The binder covers a patch of its target built mostly from helices, with a short stretch of strand and a few loops at the edges. Much of that surface is acidic or polar, with an exposed tryptophan at one end and a small greasy area at the other. The target is a cytoplasmic protein from Rhodosorus marinus, and the binder is an antibody Fv, a heavy chain paired with a light chain. Nobody has made or tested any of these binders: the structures and the effects on binding are all computed.

Target sequence: MVGVVITIRLIRDFEYRNVKLMVMRDVDLSCSGAELKANILKRIAEESVFVTLRRSDLNTLKIHQLSAHQYKDQNLVVNLDRDDWVIEDSDRLEDKGVSAEAEISFYNNDAYWSFKQNPVVKW

Starting design, heavy and light chains: VH: QVQLQQSGPELVKPGASVKISCKASGYTFTNYTMNWVKQRPGQGLEWIGRIFLYYGYINYSEKFKGKATLTADKSSSTAYMHLSSLTSVDSAVYFCARSGGSGSSGGRMDYWGQGTSVTVSS VL: DILLTQSPAILSVSPGERVSLSCRASQSVSVSLHWYQQRTNGSPRPLIKYAAVLESGIPSRFSGSGSGTDFTLNINSVESEDIADYFCQQADKSSTTFGAGTKLELK

Co-folded model of the target and the binder:
């Protein structure tokens, strides 16, 4: 078993950039998007720090950055340009190019498309 | 809140056609997939097909190719299923059900319509 | 198509009993197995997603387990409102399928 560390960006709100980070350790990169979602949702249900996310309908995984060595836009909580970076339930993480220290956003699909149509952040 | 409102019951003769509607509200219609599911009395659920308007994707169960035709109207947020050449085995309750589009939860159906009863009698 | 076999077809129980409903897939569906509750004359209601994650608003007496081909829905203390048909769905393939259901009765 070869495990890596990845970070999940749990997005409650795009416009107000309401994001919590979840560090996942010992992740098997051969796992599927469905398995990753199941593990994330289990931790949201069990850990008190995530209580504010329990009524959010987080349903979509999208790669934010593939590894620690990639440049990332500090002003965005989700990558708006790479819709091919969505991880579907049947995809394996390694087949999507995910490696150690990757960041993956987990969010509501409807909220994403709404935000993408008019990506104005509020603070 | 997401709601799926289906058209009312249909009583039809063998050989006729019927068109069932499913009006969606509370979400962006084109960003999710609409499924159609058949349920005969006392039996399980059968998936008929789905339509995803964002890419114009339509997919049918092999069993229902030639029987069902799926369409939708973006302006009214309404999905339609046309059933042709009806016989007694087509008597059932038909549901519309929303599932994820590309990049969301796959074929899990999170919201269901109330069902439309179709009765084919001679 | 992936065949889902649910057992038993009918399960009669008394209030307060623990029940287990089985769903077996003809080939692996990983954790892409979802459970629905359907009361008489009602629409299916999402109950459990990804084999084991409770849907929002579902009482904690419901739980699910399994991966691959063998899945179980548990109700640890049946209440009268739980009288319904229960269906599993695999969503691992583009041609999704459902089991034939388990009818839960109180008696």
């Amino acid at each position: 078993m070869v495990g890596v560390v990845i970070t999940i960006r749990l997005i409650r709100d795009f416009e107000y950039r309401n994001v919590k980070l979840m560090v996942m350790r010992d992740v098997d990169l051969s796992c599927s998007g469905a398995e990753l979602k199941a593990n994330i949702l289990k931790r949201i249900a069990e850990e008190s720090v995530f209580v504010t996310l329990r009524r959010s309908d987080l349903n979509t995984l999208k790669i934010h950055q593939l590894s620690a060595h990639q440049y990332k836009d500090q002003n965005l909580v989700v990558n708006l340009d790479r819709d091919d970076w969505v991880i579907e339930d049947s995809d394996r993480l390694e087949d999507k190019g995910v490696s150690a220290e990757a960041e993956i956003s987990f969010y509501n699909n409807d909220a994403y498309w709404s935000f993408k149509q008019n990506p104005v952040v509020k603070w | 809140q997401v709601q799926l409102q289906q058209s009312g019951p249909e009583l039809v003769k063998p050989g006729a056609s019927v068109k069932i509607s499913c009006k969606a509200s509370g979400y962006t219609f084109t960003n999710y997939t609409m499924n159609w599911v058949k349920q005969r009395p006392g039996q399980g659920l059968e998936w008929i097909g789905r339509i995803f308007l964002y890419y114009g994707y339509i997919n049918y169960s092999e069993k229902f190719k030639g029987k069902a035709t799926l369409t939708a109207d973006k302006s009214s947020s309404t999905a339609y299923m046309h059933l042709s050449s009806l016989t007694s085995v087509d008597s059932a309750v038909y549901f519309c059900a929303r599932s994820g589009g590309s990049g969301s939860s796959g074929g899990r159906m999170d919201y269901w319509g109330q069902g439309t009863s179709v009765t084919v009698s001679s | 198509d992936i065949l889902l076999t649910q057992s038993p077809a009918i399960l009669s129980v008394s209030p307060g009993e623990r029940v287990s409903l089985s769903c077996r897939a003809s080939q692996s569906v990983s954790v892409s197995l979802h459970w629905y509750q359907q009361r008489t004359n009602g629409s299916p209601r999402p109950l459990i997603k990804y084999a084991a994650v409770l849907e929002s608003g579902i009482p904690s007496r419901f739980s699910g387990s399994g991966s691959g081909t063998d899945f179980t829905l548990n109700i640890n203390s049946v209440e009268s409102e739980d009288i319904a048909d229960y269906f599993c769905q695999q969503a691992d393939k583009s041609s999704t399928t459902f089991g034939a259901g388990t009818k839960l009765e109180l008696k």

Residues are numbered sequentially along each chain. In the starting model, the heavy chain reaches target Trp113, Asn109 and Asp110 through its first two CDR loops, and strand residue Asn59 through its third. The light chain sits over target Ala34, Glu35, Lys37 and Leu41, with light Tyr50 also hydrogen-bonding to target Asp89. Each design below changes one or two residues of the baseline, the best version so far.

## Heavy Ser104Tyr

This substitution, in the third heavy-chain loop, replaces a small polar side chain with a large aromatic one. It is predicted to be highly damaging, so the baseline stays as it was. Ser104 rests against target Asn109, whereas the model cannot settle on a position for Tyr104. A likely reason is size: a spot that suits serine may have no room for a bulky ring.

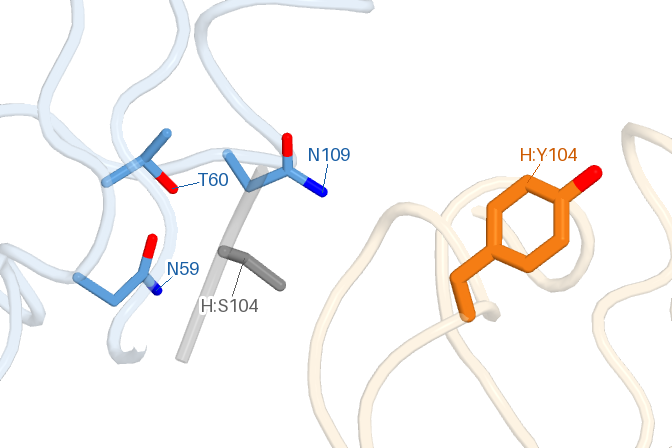
Heavy Ser104Tyr laid onto the earlier design's pose, near target Asn59, Thr60 and Asn109, with the old side chain gray, the new one orange and the target's residues blue. The close-ups each come from a single predicted structure, whose polar contacts are dashed; the text goes by what most predictions agree on, which may be fewer bonds.

## Heavy Thr28Ser

Position 28 lies in the first heavy-chain loop, and the substitution trims a methyl group while keeping the hydroxyl. It is predicted to be advantageous and becomes the new baseline. Thr28 only grazes target Asp110, and Ser28 only grazes Trp113. Nearby, heavy Tyr32 gains packing against target Asn109, while heavy Tyr54 loses its packing against Trp113. With one contact gained and another lost, the model does not clearly explain the improvement.

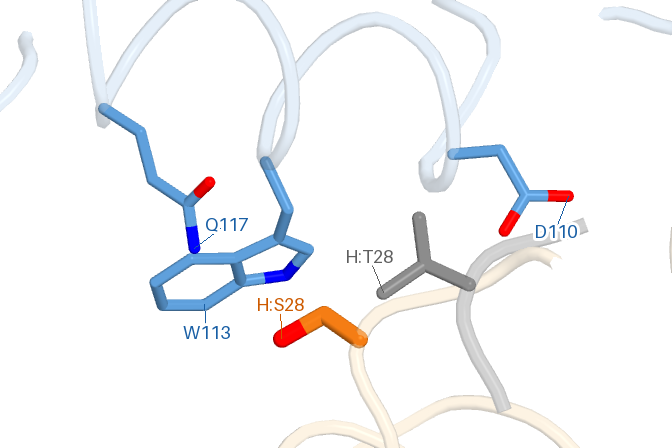
Heavy Thr28Ser, near target Asp110, Trp113 and Gln117.

## Heavy Asn31Tyr + Arg108Leu

One substitution puts an aromatic residue in the first heavy-chain loop; the other replaces a positive charge in the third loop with a greasy side chain. Together they are predicted to be helpful, and both are carried forward. Asn31 already packs against target Trp113, and Tyr31 does too, now as one aromatic ring beside another, which may suit that surface better. Arg108 has only a faint contact with target Asp57, and Leu108 has no steady contact at all. Because the two changes arrive together, neither can be given the credit.

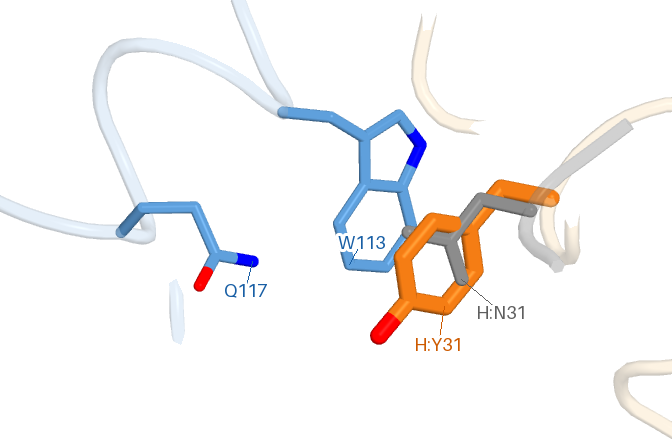
Heavy Asn31Tyr, near target Trp113 and Gln117.

## Heavy Ser28Thr + Tyr54Ser

This design restores the original threonine at position 28 and shrinks the tyrosine at position 54, in the second heavy-chain loop. The modelled interface deteriorates badly, and the baseline is kept. Thr28 does gain a hydrogen bond to target Asp110, but Ser54 loses even the slight contact Tyr54 had with Asp83. The binder also shifts on the target. Heavy Tyr32 no longer packs on Asn109 or hydrogen-bonds to the backbone of Asp110, and the backbone of heavy Ser102 lets go of Glu88. The new hydrogen bond evidently does not make up for the rest, though the pair cannot show which substitution does the harm.

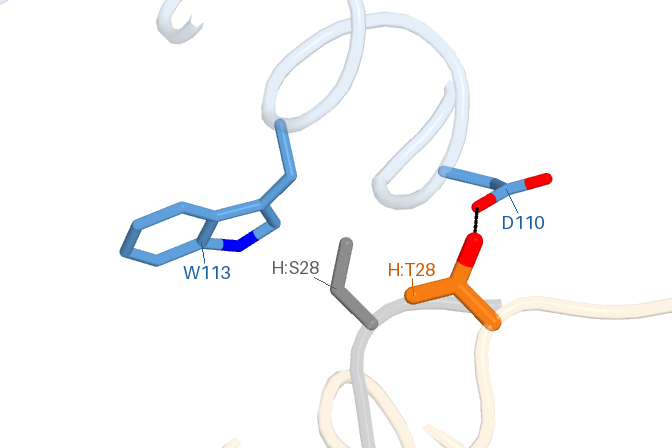
Heavy Ser28Thr, near target Asp110 and Trp113.

## Heavy Phe52Arg

Phe52, in the second heavy-chain loop, makes no steady contact with the target, and arginine brings a positive charge to a neighborhood containing acidic Glu88. The design is predicted to bind more weakly, so the baseline is unchanged. Arg52 does form a salt bridge with Glu88. However, heavy Ser102 loses both of its hydrogen bonds to that same residue, one from its backbone and one from its side chain. The new charge pair may therefore displace good contacts instead of adding to them.

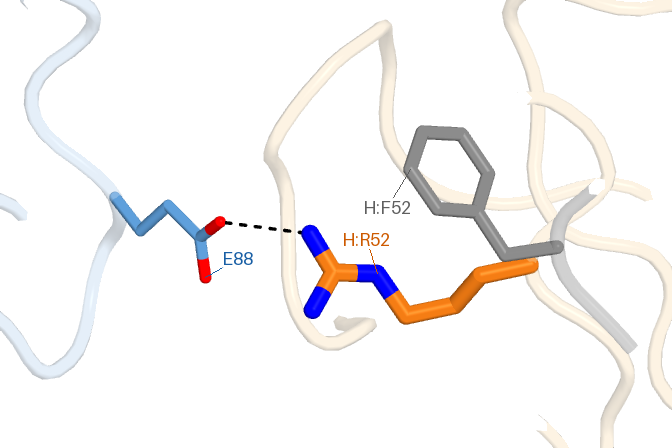
Heavy Phe52Arg, near target Glu88.

## Light Tyr50Leu

Here the second light-chain loop swaps an aromatic side chain with a hydroxyl for a purely greasy one. The substitution is predicted to be severely harmful and is not kept. Tyr50 packs against target Ala34, Lys37 and Asp89, and also hydrogen-bonds to Asp89. Leu50 has no reliable placement in the model. Leucine cannot form that side-chain hydrogen bond, which probably accounts for part of the loss.

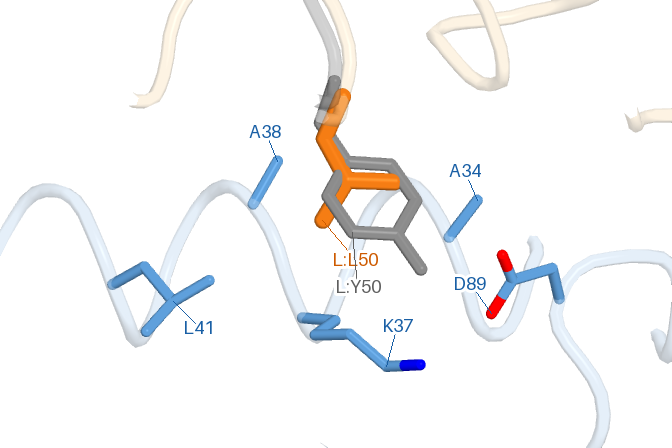
Light Tyr50Leu, near target Ala34, Lys37, Ala38, Leu41 and Asp89.

## Heavy Tyr31Ile

This substitution tests position 31 alone, replacing the tyrosine with a greasy side chain that has no ring. It is predicted to be damaging, and Tyr31 remains in the baseline. Ile31 still packs on target Trp113 and adds Asn109, so local contact is not what is missing. Instead the binder shifts, costing heavy Tyr32 its packing on Asn109 and its hydrogen bond to the backbone of Asp110, and heavy Ser102 its backbone hydrogen bond to Glu88. An aromatic residue beside Trp113 may help hold the better arrangement.

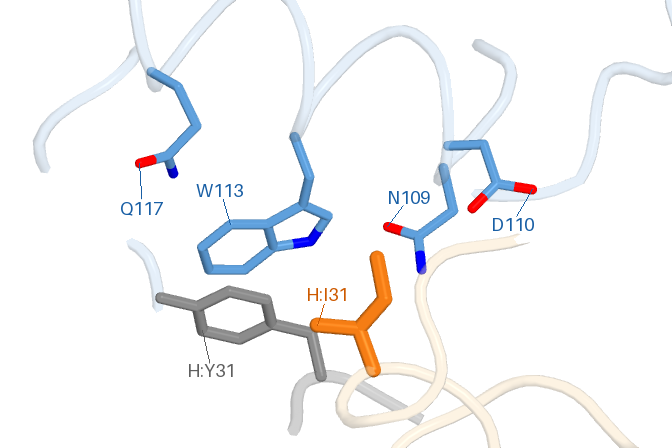
Heavy Tyr31Ile, near target Asn109, Asp110, Trp113 and Gln117.

## Heavy Gly101Leu

Gly101 sits in the third heavy-chain loop, where it just grazes target Glu88, and leucine adds a greasy side chain there. The predicted effect is strongly harmful, and the glycine stays. The model gives Leu101 no dependable position. Bulk is the likeliest problem, since glycine has no side chain to accommodate, and a greasy group also has little to offer an acidic neighbor.

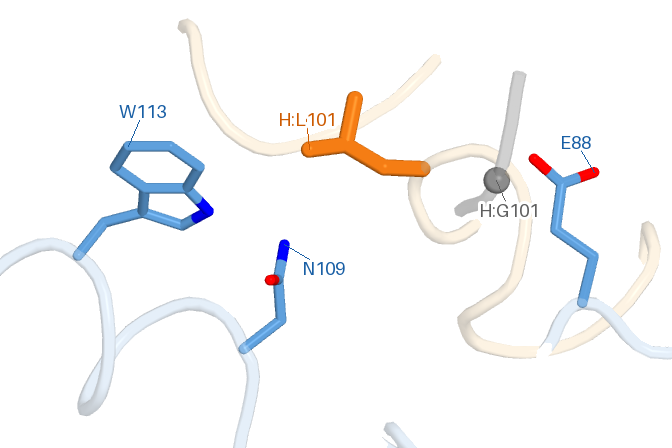
Heavy Gly101Leu, near target Glu88, Asn109 and Trp113.

## Heavy Tyr27Trp + Tyr32Phe

Both substitutions are in the first heavy-chain loop and both keep an aromatic ring, but Tyr32Phe removes a hydroxyl. The pair is predicted to bind more weakly, and the baseline stands. Trp27 touches target Asp110 as faintly as Tyr27 did. The visible change is at position 32: Tyr32 packs on Asn109 and Asp110 and hydrogen-bonds to both, including the backbone of Asp110, while Phe32 keeps only the packing on Asp110. Phenylalanine has no hydroxyl for those bonds, which fits the decline, although a contribution from Trp27 cannot be excluded.

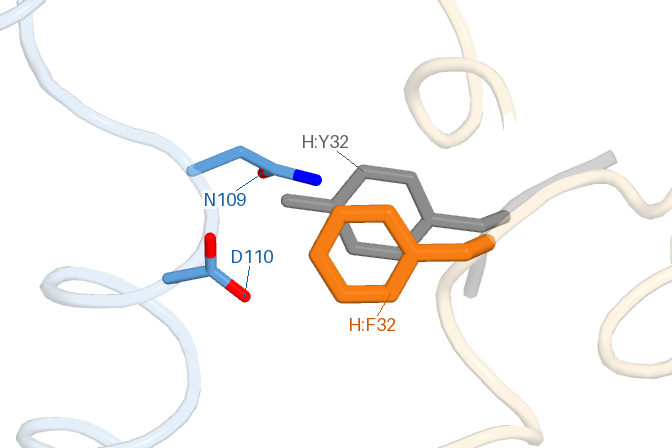
Heavy Tyr32Phe, near target Asn109 and Asp110.

## Heavy Tyr54Arg

In the second heavy-chain loop, this substitution trades a neutral aromatic side chain for a positively charged one close to target Asp83. It is predicted to be very damaging, so Tyr54 is retained. On charge alone arginine looks attractive here, yet Arg54 makes the same slight contact with Asp83 as Tyr54 and forms no salt bridge. The listed contacts do not explain why the penalty is so large.

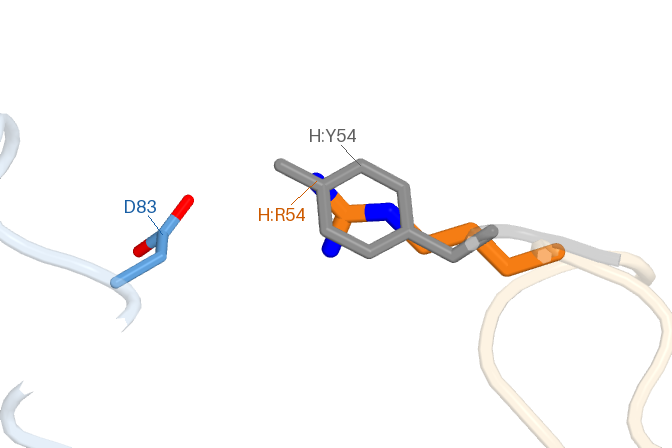
Heavy Tyr54Arg, near target Asp83.

## Light Val53Leu

Val53, in the second light-chain loop, packs on target Leu41, and leucine is a slightly larger version of the same greasy type. Even so, the modelled interface deteriorates sharply, and valine stays. Leu53 keeps the packing on Leu41, and light Ser30 gains packing on Glu35. Elsewhere, heavy Tyr32 loses its hydrogen bond to the backbone of target Asp110, and light Lys49 loses a salt bridge with Asp57. The extra bulk may disturb the fit beyond its own position.

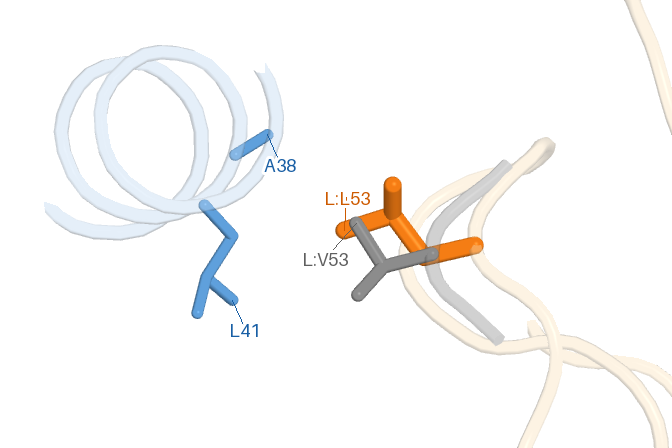
Light Val53Leu, near target Ala38 and Leu41.

## Light Tyr50Asn

Position 50 of the light chain is changed again, this time to a smaller, polar side chain that can still hydrogen-bond. The design is predicted to bind far more weakly, and Tyr50 remains. Like Leu50, Asn50 has no clear position in the model, and the contacts with target Ala34, Lys37 and Asp89 cannot be counted on. Leucine is greasy without a polar group, and asparagine is polar without a ring. The site may need both features at once, as tyrosine provides.

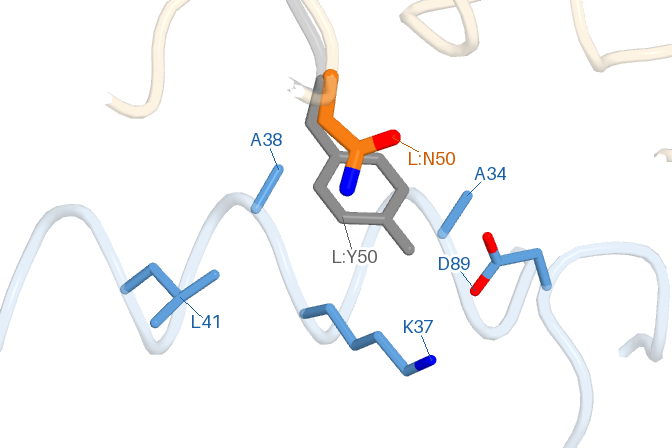
Light Tyr50Asn laid onto the earlier design's pose, near target Ala34, Lys37, Ala38, Leu41 and Asp89.

## Light Ser30Phe

This substitution, in the first light-chain loop, puts a large aromatic side chain where a small serine hydrogen-bonds to target Glu35. It is predicted to be extremely harmful, and the baseline keeps its serine. Phe30 only brushes Glu35 and Arg92, and the salt bridge between light Lys49 and target Asp57 disappears as well. Phenylalanine's side chain cannot replace the hydrogen bond to Glu35, a plausible reason for at least some of the loss.

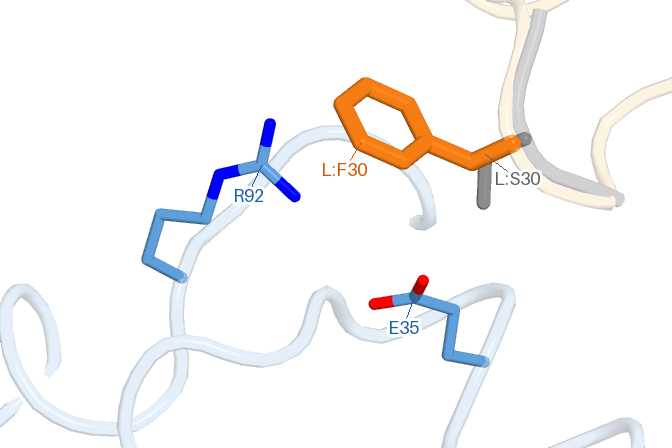
Light Ser30Phe, near target Glu35 and Arg92.

## Heavy Tyr31Lys + Light Val31Thr

Two residues that share a number but sit on different chains change together: the heavy-chain tyrosine beside target Trp113 becomes charged, and the light-chain valine becomes more polar. The combination is predicted to be heavily damaging and is dropped. Tyr31 packs on Trp113, and Val31 packs on Ala34 and Glu35. Neither replacement is placed with confidence. Both exchanges give up greasy character at a packing site, but their separate effects remain unknown.

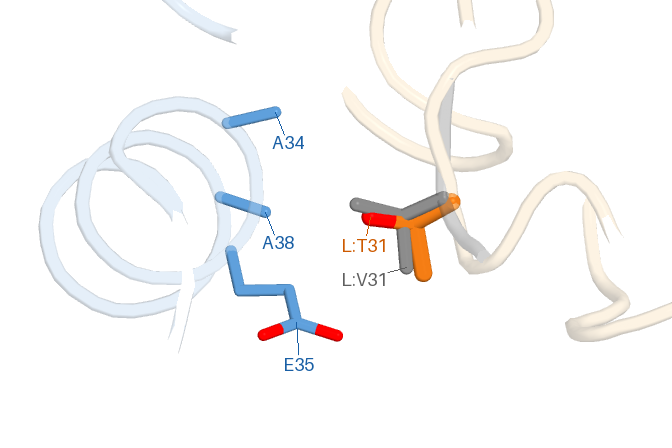
Light Val31Thr laid onto the earlier design's pose, near target Ala34, Glu35 and Ala38.

## Heavy Gly100Asn

Gly100, in the third heavy-chain loop, has no steady contact with the target, and asparagine gives it a polar side chain. The design is predicted to bind more tightly and becomes the new baseline. Asn100 hydrogen-bonds to the backbone of target Asn59 and to Thr60 and Asn109, a natural match between polar groups. Light Tyr50 also gains packing on Leu41. One less welcome change is that heavy Asp110 now lies close to target Asp57, placing two negative charges near each other.

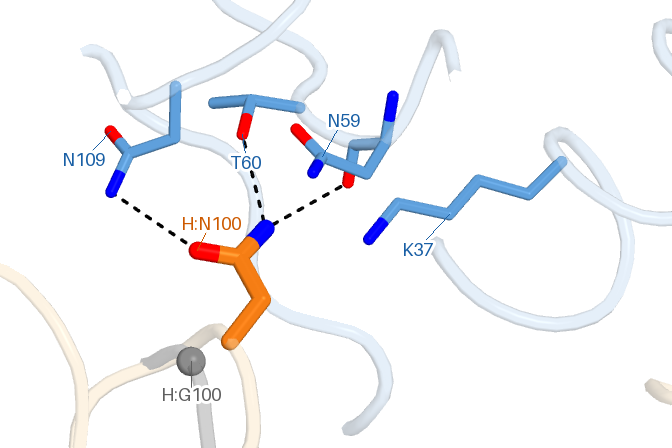
Heavy Gly100Asn, near target Lys37, Asn59, Thr60 and Asn109.

## Light Ser56Gly

Ser56, in the second light-chain loop, lightly touches target Arg54 and Arg55, and glycine removes its side chain. The substitution is predicted to be tolerated, with essentially no change in binding, so the baseline is left as it was. Gly56 has no steady contact with the target. Losing so slight a touch appears to cost little.

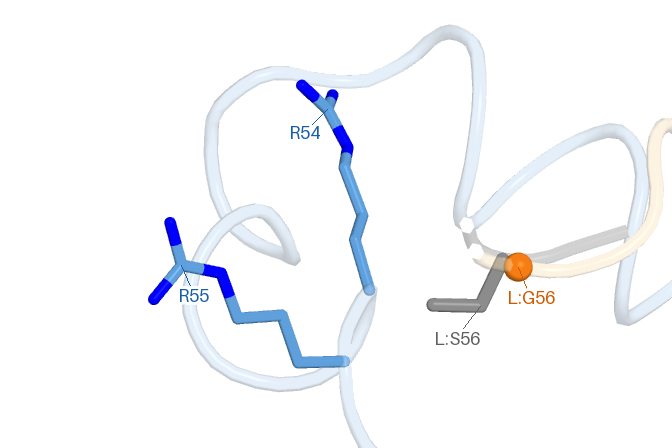
Light Ser56Gly, near target Arg54 and Arg55.

## The best design

The best design overall is the one reached with heavy Gly100Asn. It also carries heavy Thr28Ser, Asn31Tyr and Arg108Leu, and is predicted to bind far more tightly than the starting design.

Final design, heavy and light chains: VH: QVQLQQSGPELVKPGASVKISCKASGYSFTYYTMNWVKQRPGQGLEWIGRIFLYYGYINYSEKFKGKATLTADKSSSTAYMHLSSLTSVDSAVYFCARSNGSGSSGGLMDYWGQGTSVTVSS VL: DILLTQSPAILSVSPGERVSLSCRASQSVSVSLHWYQQRTNGSPRPLIKYAAVLESGIPSRFSGSGSGTDFTLNINSVESEDIADYFCQQADKSSTTFGAGTKLELK

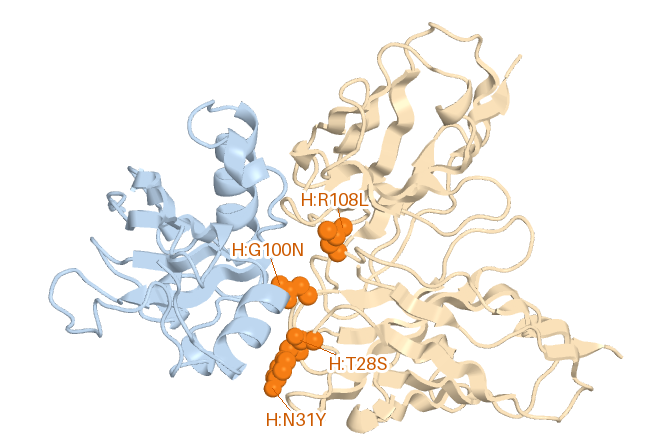
The whole final complex, with the target pale blue, the binder pale orange and the side chains that differ from the start shown as orange spheres.

## What this target wants from a binder

On the heavy chain, the predictions favor an aromatic residue at position 31 beside target Trp113. Tyrosine does better there than isoleucine, while lysine fared badly only in a paired change. Tyr32 looks valuable for its hydroxyl as well as its ring, with some doubt because position 27 changed alongside it. Tyr54 is favored over arginine, and serine at 28 over threonine, though the contacts explain neither preference well.

The third heavy-chain loop rewards selective change. A polar asparagine at 100 can reach target Asn59, Thr60 and Asn109, while its neighbors are best kept small: glycine at 101 and serine at 104.

On the light chain, Tyr50 is the clearest anchor, since neither leucine nor asparagine replaces it. Small Ser30 suits Glu35, and compact Val53 suits Leu41. Val31 probably belongs with them, but was tested only in a pair. Position 56 appears free to be serine or glycine.

The predictions advise against bulky side chains where a small residue already fits. They also caution against adding positive charge just because the target is acidic: arginine at heavy 52 gained a salt bridge and at heavy 54 gained none, yet both were predicted to weaken binding.